Design review of a nanobody against PBCV-specific basic adaptor domain-containing protein

The target is PBCV-specific basic adaptor domain-containing protein, with the sequence: MGQRIGKEKIDREEGYLYFVGKDGYVWAAPMKHKTGGRKKKVGNEKIMKERGYMYYLDKGGYVAKAKMKNA

The starting nanobody, numbered sequentially along its chain, is: EVQLVESGGGLVQAGGSLRLSCAASGFTLIGYRVDWYRQAPGKQRVVVASIISFGQTLYSNSVKGRFTISRDNAKNTVYLQMNSLKPEDTAVYYCAAYEIYDPTDDGVEYWGQGTQVTVSS

Here is the predicted structure of the unmutated complex.
Amino acid sequence: MGQRIGKEKIDREEGYLYFVGKDGYVWAAPMKHKTGGRKKKVGNEKIMKERGYMYYLDKGGYVAKAKMKNA
Amino acid sequence: EVQLVESGGGLVQAGGSLRLSCAASGFTLIGYRVDWYRQAPGKQRVVVASIISFGQTLYSNSVKGRFTISRDNAKNTVYLQMNSLKPEDTAVYYCAAYEIYDPTDDGVEYWGQGTQVTVSS
Repeated sequence: MGQRIGKEKIDREEGYLYFVGKDGYVWAAPMKHKTGGRKKKVGNEKIMKERGYMYYLDKGGYVAKAKMKNA
Repeated sequence: EVQLVESGGGLVQAGGSLRLSCAASGFTLIGYRVDWYRQAPGKQRVVVASIISFGQTLYSNSVKGRFTISRDNAKNTVYLQMNSLKPEDTAVYYCAAYEIYDPTDDGVEYWGQGTQVTVSS
């Protein structure tokens, strides 16, 4: 569905969800309410986000983008 | 205005199944993390499952393999399919939605009202 655009491979760690932050880097977030569990930056590649796209970490561990659907 | 509404709770015998729904109105769940929490009598509210866009999910160890969280963007709804239910799954189940993309803050938080699940032995 999306187009891979990232060049950095991020290896997923069990117990975390991965997202591309507003700062353009990949972050990992744990389940809520875990003591000692905080969001952590895991990527060194900065993605320049474009309006109209959603950005995500694909199953291979690379950043991809997909066009936002219009109703 | 902005709401999350849970449904699908009830009384079920051990080994049975239920499917909970969390429907959003007033905003779209695209771009939101959705968590299912549960709170058993006298216990703290705990997260049991999480889902974000593009299909990433997490489960607590207590429900892994028995519960499945899913989303239907066309219906603006997240589901929790609960199989092989046990008496210890008895709780009020809540859905919650958060914007995840701010690494310095959790974003806006919305809660549903809760739906009771009771599993008899």

All structures and binding effects described here are computed, and none has been measured.

The first trial is Y98D, in CDR3, where the binder's tyrosine rests against target K32. Bearing this replacement, the binder is predicted to bind more strongly. D98 stays against K32 and adds a salt bridge to it, while binder R33 leaves target L17 and sits near the like charge of K32. Giving the lysine a negative partner probably explains the gain. Y98D enters the parent sequence, the best design so far, on which each new trial is built.

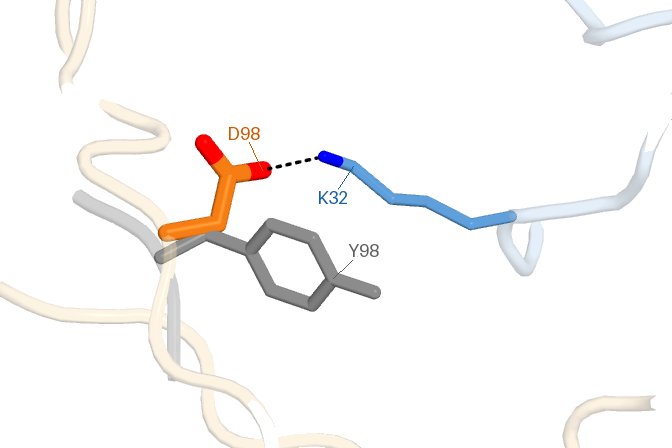
Y98D beside target K32, with the old side chain in gray, the new one in orange and the target in blue. The close-ups each come from a single predicted structure, whose polar contacts are dashed; the text counts only contacts that most of the models share.

D102A replaces a CDR3 aspartate that lies against target K22 and hydrogen-bonds through its backbone to target K39. Provided D102A is present, the binder's hold is expected to loosen. Alanine keeps the backbone bond but loses K22, and binder I100 loses its own bond to K39. An acidic side chain likely suits these lysine surroundings better, and D102 stays.

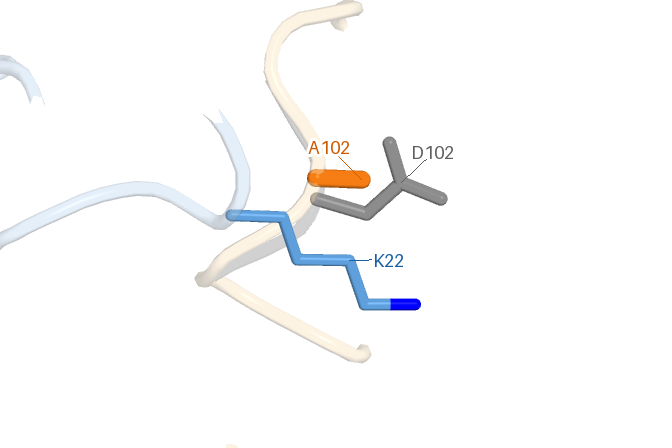
D102A beside target K22.

R33A, in CDR1, replaces an arginine that hydrogen-bonds to the backbone of target P30 and leans on target K32 despite their shared charge. All told, the variant is predicted to bind more weakly. A33 makes no lasting contact with the target, which suggests that the arginine's hydrogen bond and packing outweigh any repulsion. R33 is retained.

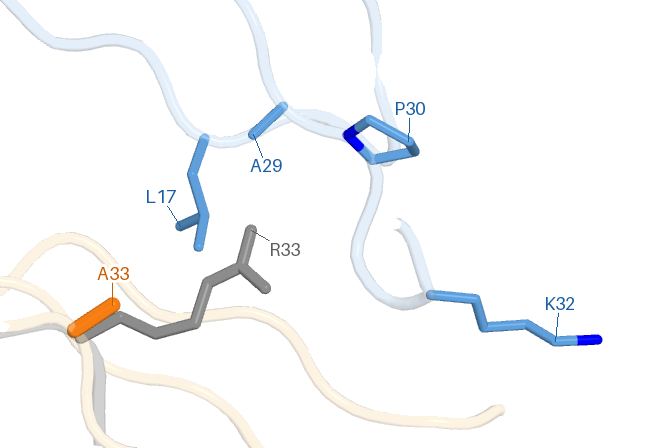
R33A with target L17, A29, P30 and K32.

Consider T57M, at a CDR2 threonine that only grazes target L17. It is predicted to hurt binding badly. No reliable bound arrangement emerges, and the threonine's slight contact does not explain so large a loss. The longer, unbranched methionine may disturb the local shape of CDR2. The parent sequence keeps T57.

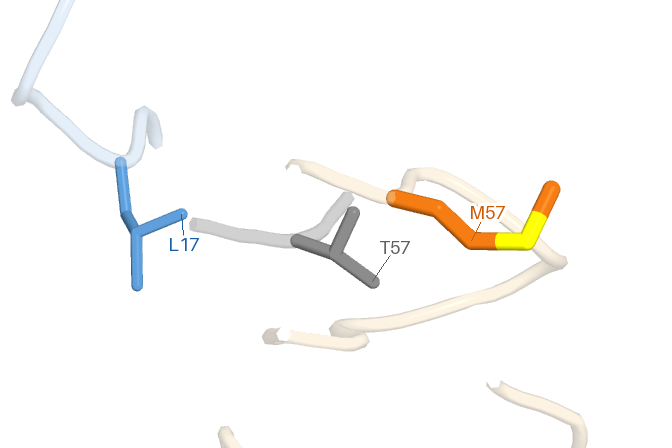
T57M beside target L17.

S50A removes the hydroxyl from a CDR2 serine in marginal contact with target L17 and M31. The prediction for S50A: it greatly weakens affinity. The variant cannot be placed on the target with confidence, so contacts offer no explanation. The hydroxyl may support the binder's own structure, and S50 stays.

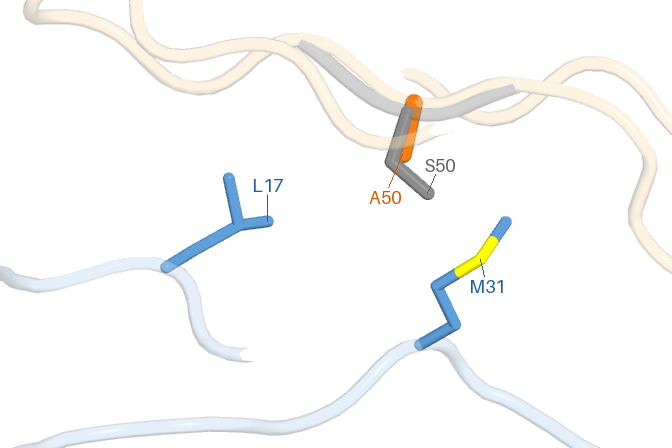
S50A laid onto the parent's pose, with target L17 and M31.

I100D alters a CDR3 isoleucine that sits against target F19 and makes a backbone hydrogen bond to target K39. Should the binder carry I100D, its computed affinity falls steeply, and no dependable complex is found. A plausible cause is the cost of pulling a charged group out of water to face an aromatic ring, even with lysines nearby. The replacement is dropped.

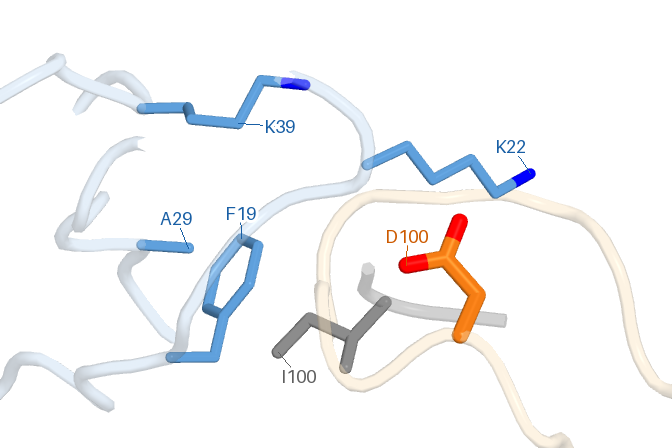
I100D with target F19, K22, A29 and K39.

D98E lengthens the acid that lies against target K32 and forms a salt bridge with it. Bearing D98E, the binder has about the same predicted binding strength. E98 keeps the bridge without the packing, while binder P103 gains contact with target F19 and binder I100 loses its bond to target K39. Charge seems to matter more than length here. The parent sequence keeps D98.

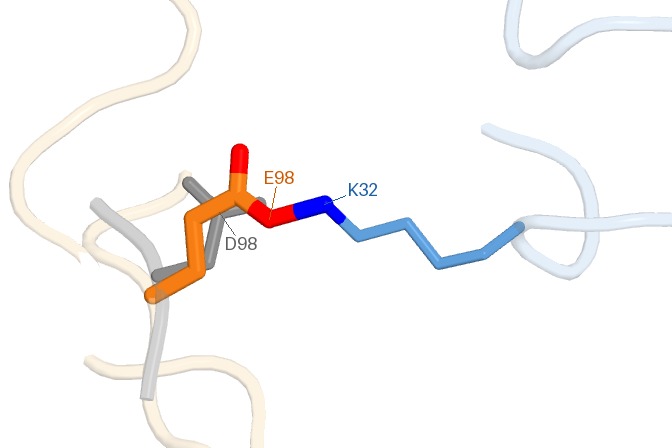
D98E beside target K32.

L58F enlarges a CDR2 leucine nestled among target G15, Y16, L17 and M31. With L58F present, the binder's hold is expected to loosen sharply. The variant has no trustworthy bound pose. The rigid ring probably does not fit the space that leucine occupies, hydrophobic though both are, and L58 remains.

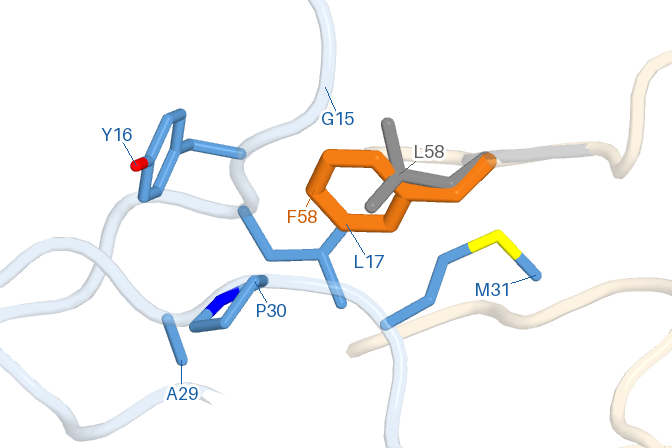
L58F laid onto the parent's pose, with target G15, Y16, L17, A29, P30 and M31.

I100N puts a neutral amide in place of the isoleucine that meets target F19 with its side chain and target K39 with its backbone. All told, this variant is predicted to bind far more weakly, and it is set aside. As with aspartate, no convincing complex appears. Since asparagine is uncharged, the shared problem is likely the loss of a nonpolar partner for F19.

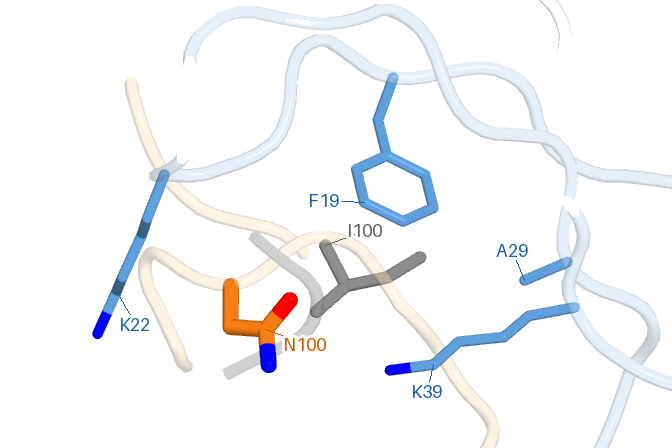
I100N with target F19, K22, A29 and K39.

Consider P103V, where the CDR3 proline rests on target W27. It is predicted to help binding. Valine keeps W27 and also reaches target D23. Its branched side chain may cover this surface better, or release from the proline ring may let the loop settle more comfortably. The parent sequence becomes Y98D+P103V.

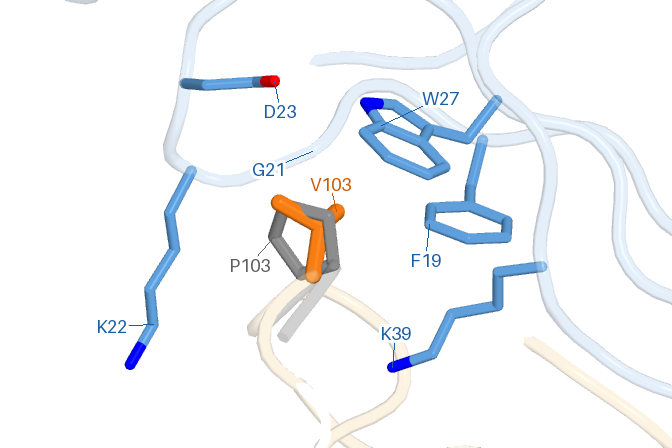
P103V with target F19, G21, K22, D23, W27 and K39.

I100V trims one carbon from the isoleucine that contacts target F19 and hydrogen-bonds to target K39. The prediction for I100V: it weakens affinity. Valine still touches F19, but the backbone bond to K39 disappears and binder D102 comes away from target K22. The shorter side chain may seat the loop less well, so I100 stays.

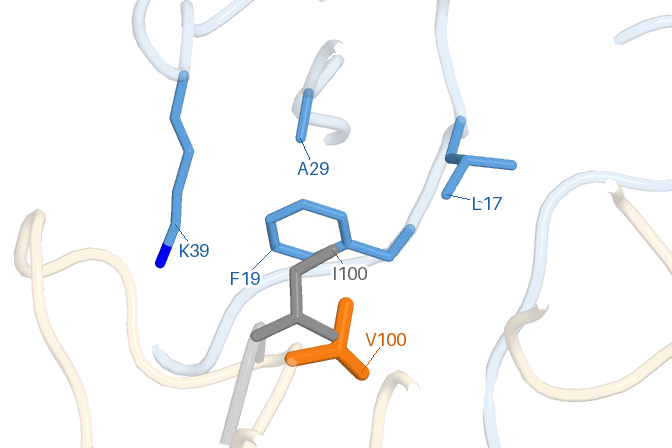
I100V with target L17, F19, A29 and K39.

V103S puts a small polar residue where the binder's valine meets target D23 and W27. Should the binder carry V103S, its affinity is expected to fall. Serine retains only W27, and binder D102 again loses target K22. This position appears to benefit from valine's nonpolar bulk, and V103 is kept.

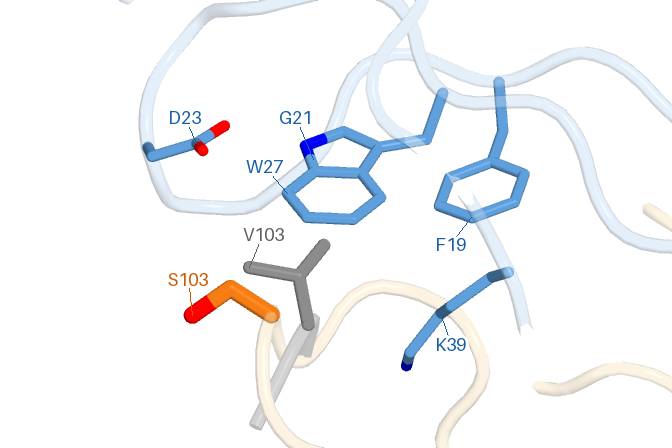
V103S with target F19, G21, D23, W27 and K39.

L58A shortens the leucine that spans target G15, Y16, L17 and M31. Bearing L58A, the binder is predicted to bind much less strongly. Alanine reaches L17 and M31 but loses G15 and Y16, and a new salt bridge from binder E99 to target K22 does not compensate. A methyl group probably leaves the patch underfilled. The parent sequence is unchanged.

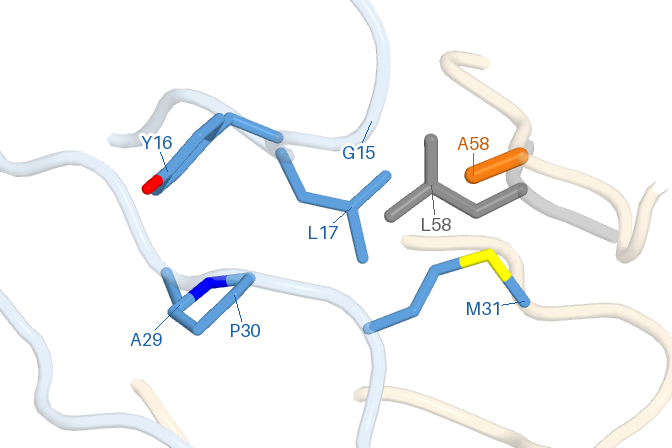
L58A with target G15, Y16, L17, A29, P30 and M31.

I100M places a longer, flexible side chain at the position that contacts target F19 and K39. Provided I100M is present, the modelled hold loosens. Methionine nevertheless keeps both interactions, binder D98 and V103 gain packing against target K32 and F19 respectively, and binder E99 pairs with target K22. These contacts do not explain the loss, though ordering a flexible side chain may carry a cost. I100 is retained.

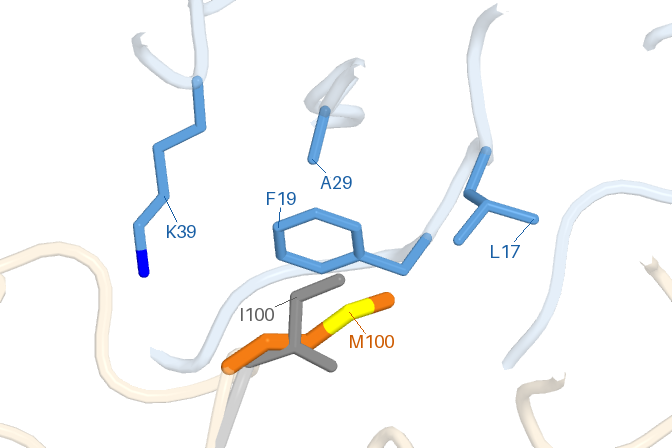
I100M with target L17, F19, A29 and K39.

T104S removes a methyl group from a CDR3 threonine that has no persistent contact with the target. All told, the variant is predicted to bind about as well as the parent sequence. Serine makes no lasting contact either, so the methyl probably contributes little to the interface. T104 stays.

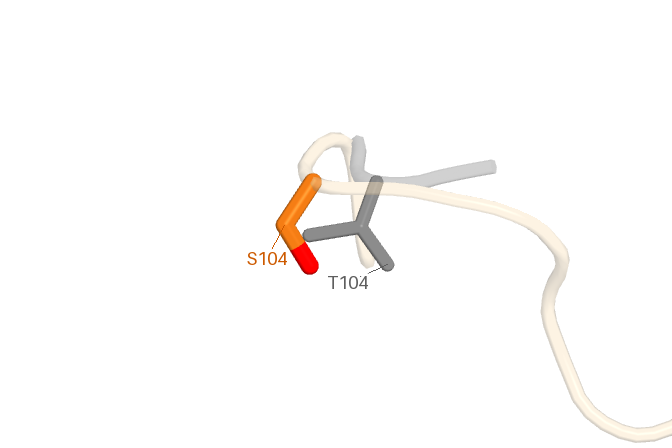
T104S, with no target residue close enough to be drawn.

Consider R33A again, now on the Y98D+P103V parent sequence, where the arginine still bonds to the backbone of target P30 and lies against target K32. It is predicted to hurt binding here too. A33 loses touch with the target, and binder E109 loses a salt bridge to K32. Binder D98 gains packing on K32, binder D106 a backbone bond to it, and binder I100 a contact with target A29, but these apparently cannot replace the arginine, which is kept.

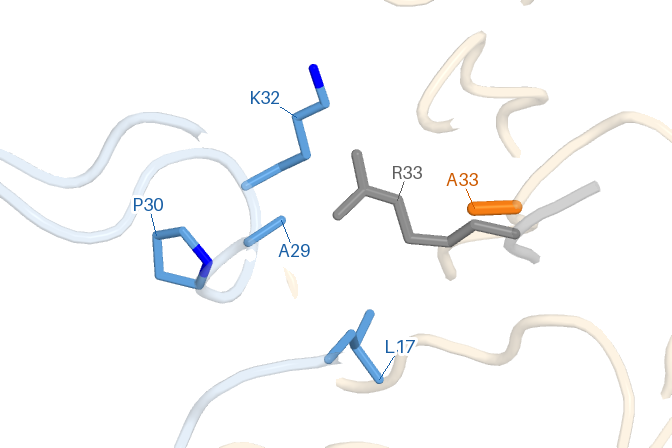
R33A in the Y98D+P103V binder, with target L17, A29, P30 and K32.

I100L moves the branch point of the residue that rests on target F19 and bonds to target K39. The prediction for I100L: it leaves affinity about as is. Leucine preserves both interactions, although binder Q56 loses contact with target L17. A branched hydrocarbon of this size seems sufficient, wherever the branch falls. The parent sequence keeps isoleucine.

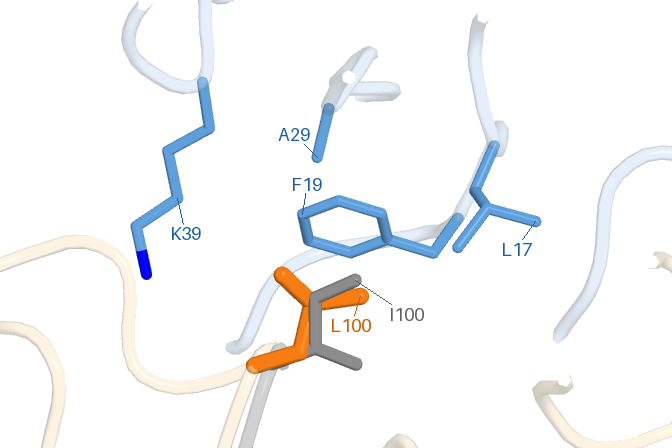
I100L with target L17, F19, A29 and K39.

E99D shortens a CDR3 glutamate that only brushes target K22 and K39. Should the binder carry E99D, its predicted affinity rises. D99 forms a salt bridge with K22. Binder L58 also reaches target P30, while target K32 gains a backbone bond from binder D106 and packing from binder V108 but loses its bridge to binder E109. The shorter acid probably presents its charge to K22 more effectively, and the surrounding adjustments may contribute. E99D joins the parent sequence.

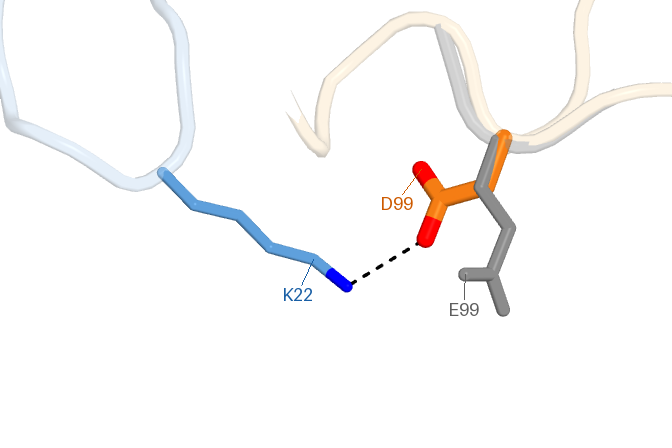
E99D beside target K22.

L58V shortens the leucine that now touches target G15, Y16, L17, P30 and M31. Bearing L58V, the binder is predicted to bind less strongly. Valine keeps all of these but P30. Binder D105 and D106 lose their backbone bonds to target K39 and K32 respectively, and binder V108 leaves K32, although the bridge from binder E109 returns. Valine likely fills the patch incompletely and shifts how the binder sits, so L58 is kept.

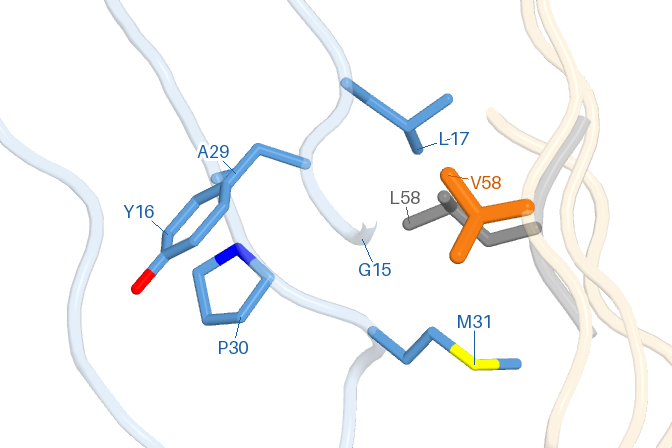
L58V with target G15, Y16, L17, A29, P30 and M31.

The best design overall is Y98D+E99D+P103V. It is predicted to bind far better than the starting nanobody, with moderate confidence in the modelled interface.

Its sequence is: EVQLVESGGGLVQAGGSLRLSCAASGFTLIGYRVDWYRQAPGKQRVVVASIISFGQTLYSNSVKGRFTISRDNAKNTVYLQMNSLKPEDTAVYYCAADDIYDVTDDGVEYWGQGTQVTVSS

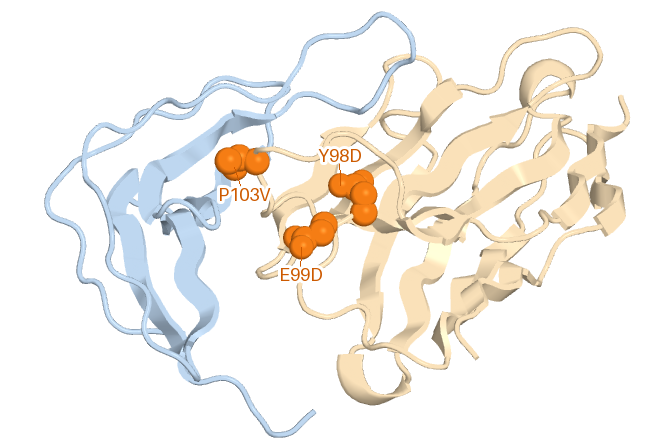
The whole final complex, with the target in pale blue, the binder in pale orange and the Y98D+E99D+P103V side chains as orange spheres.

Against this target, the predictions favor a CDR3 that offers acids to the lysines and nonpolar side chains to the aromatic rings. Binder position 98 takes aspartate or glutamate for target K32, position 99 prefers aspartate for target K22, and position 102 does better with aspartate than alanine. Position 100 calls for isoleucine or leucine against target F19, and position 103 prefers valine to proline or serine against target W27. Position 104 accepts threonine or serine.

Outside CDR3, the predictions favor leucine at binder position 58, fitted against target G15, Y16, L17, P30 and M31, and arginine at position 33 for the backbone of target P30. The modelled interface also includes binder F54 against target M54, Y56 and A66, binder Q56 bonded to the backbone of target Y18, and binder Y101 at target F19 and K22, although no trial tests those binder residues.

The changes to avoid most, judging by predicted binding, are a polar residue at binder position 100, an aromatic or very small one at 58, and the CDR2 replacements S50A and T57M, which are costly even though the original residues hardly meet the target. Valine at 58 or 100 and methionine at 100 also lose ground, so at these positions the predictions favor a close match of size and shape as well as hydrophobicity.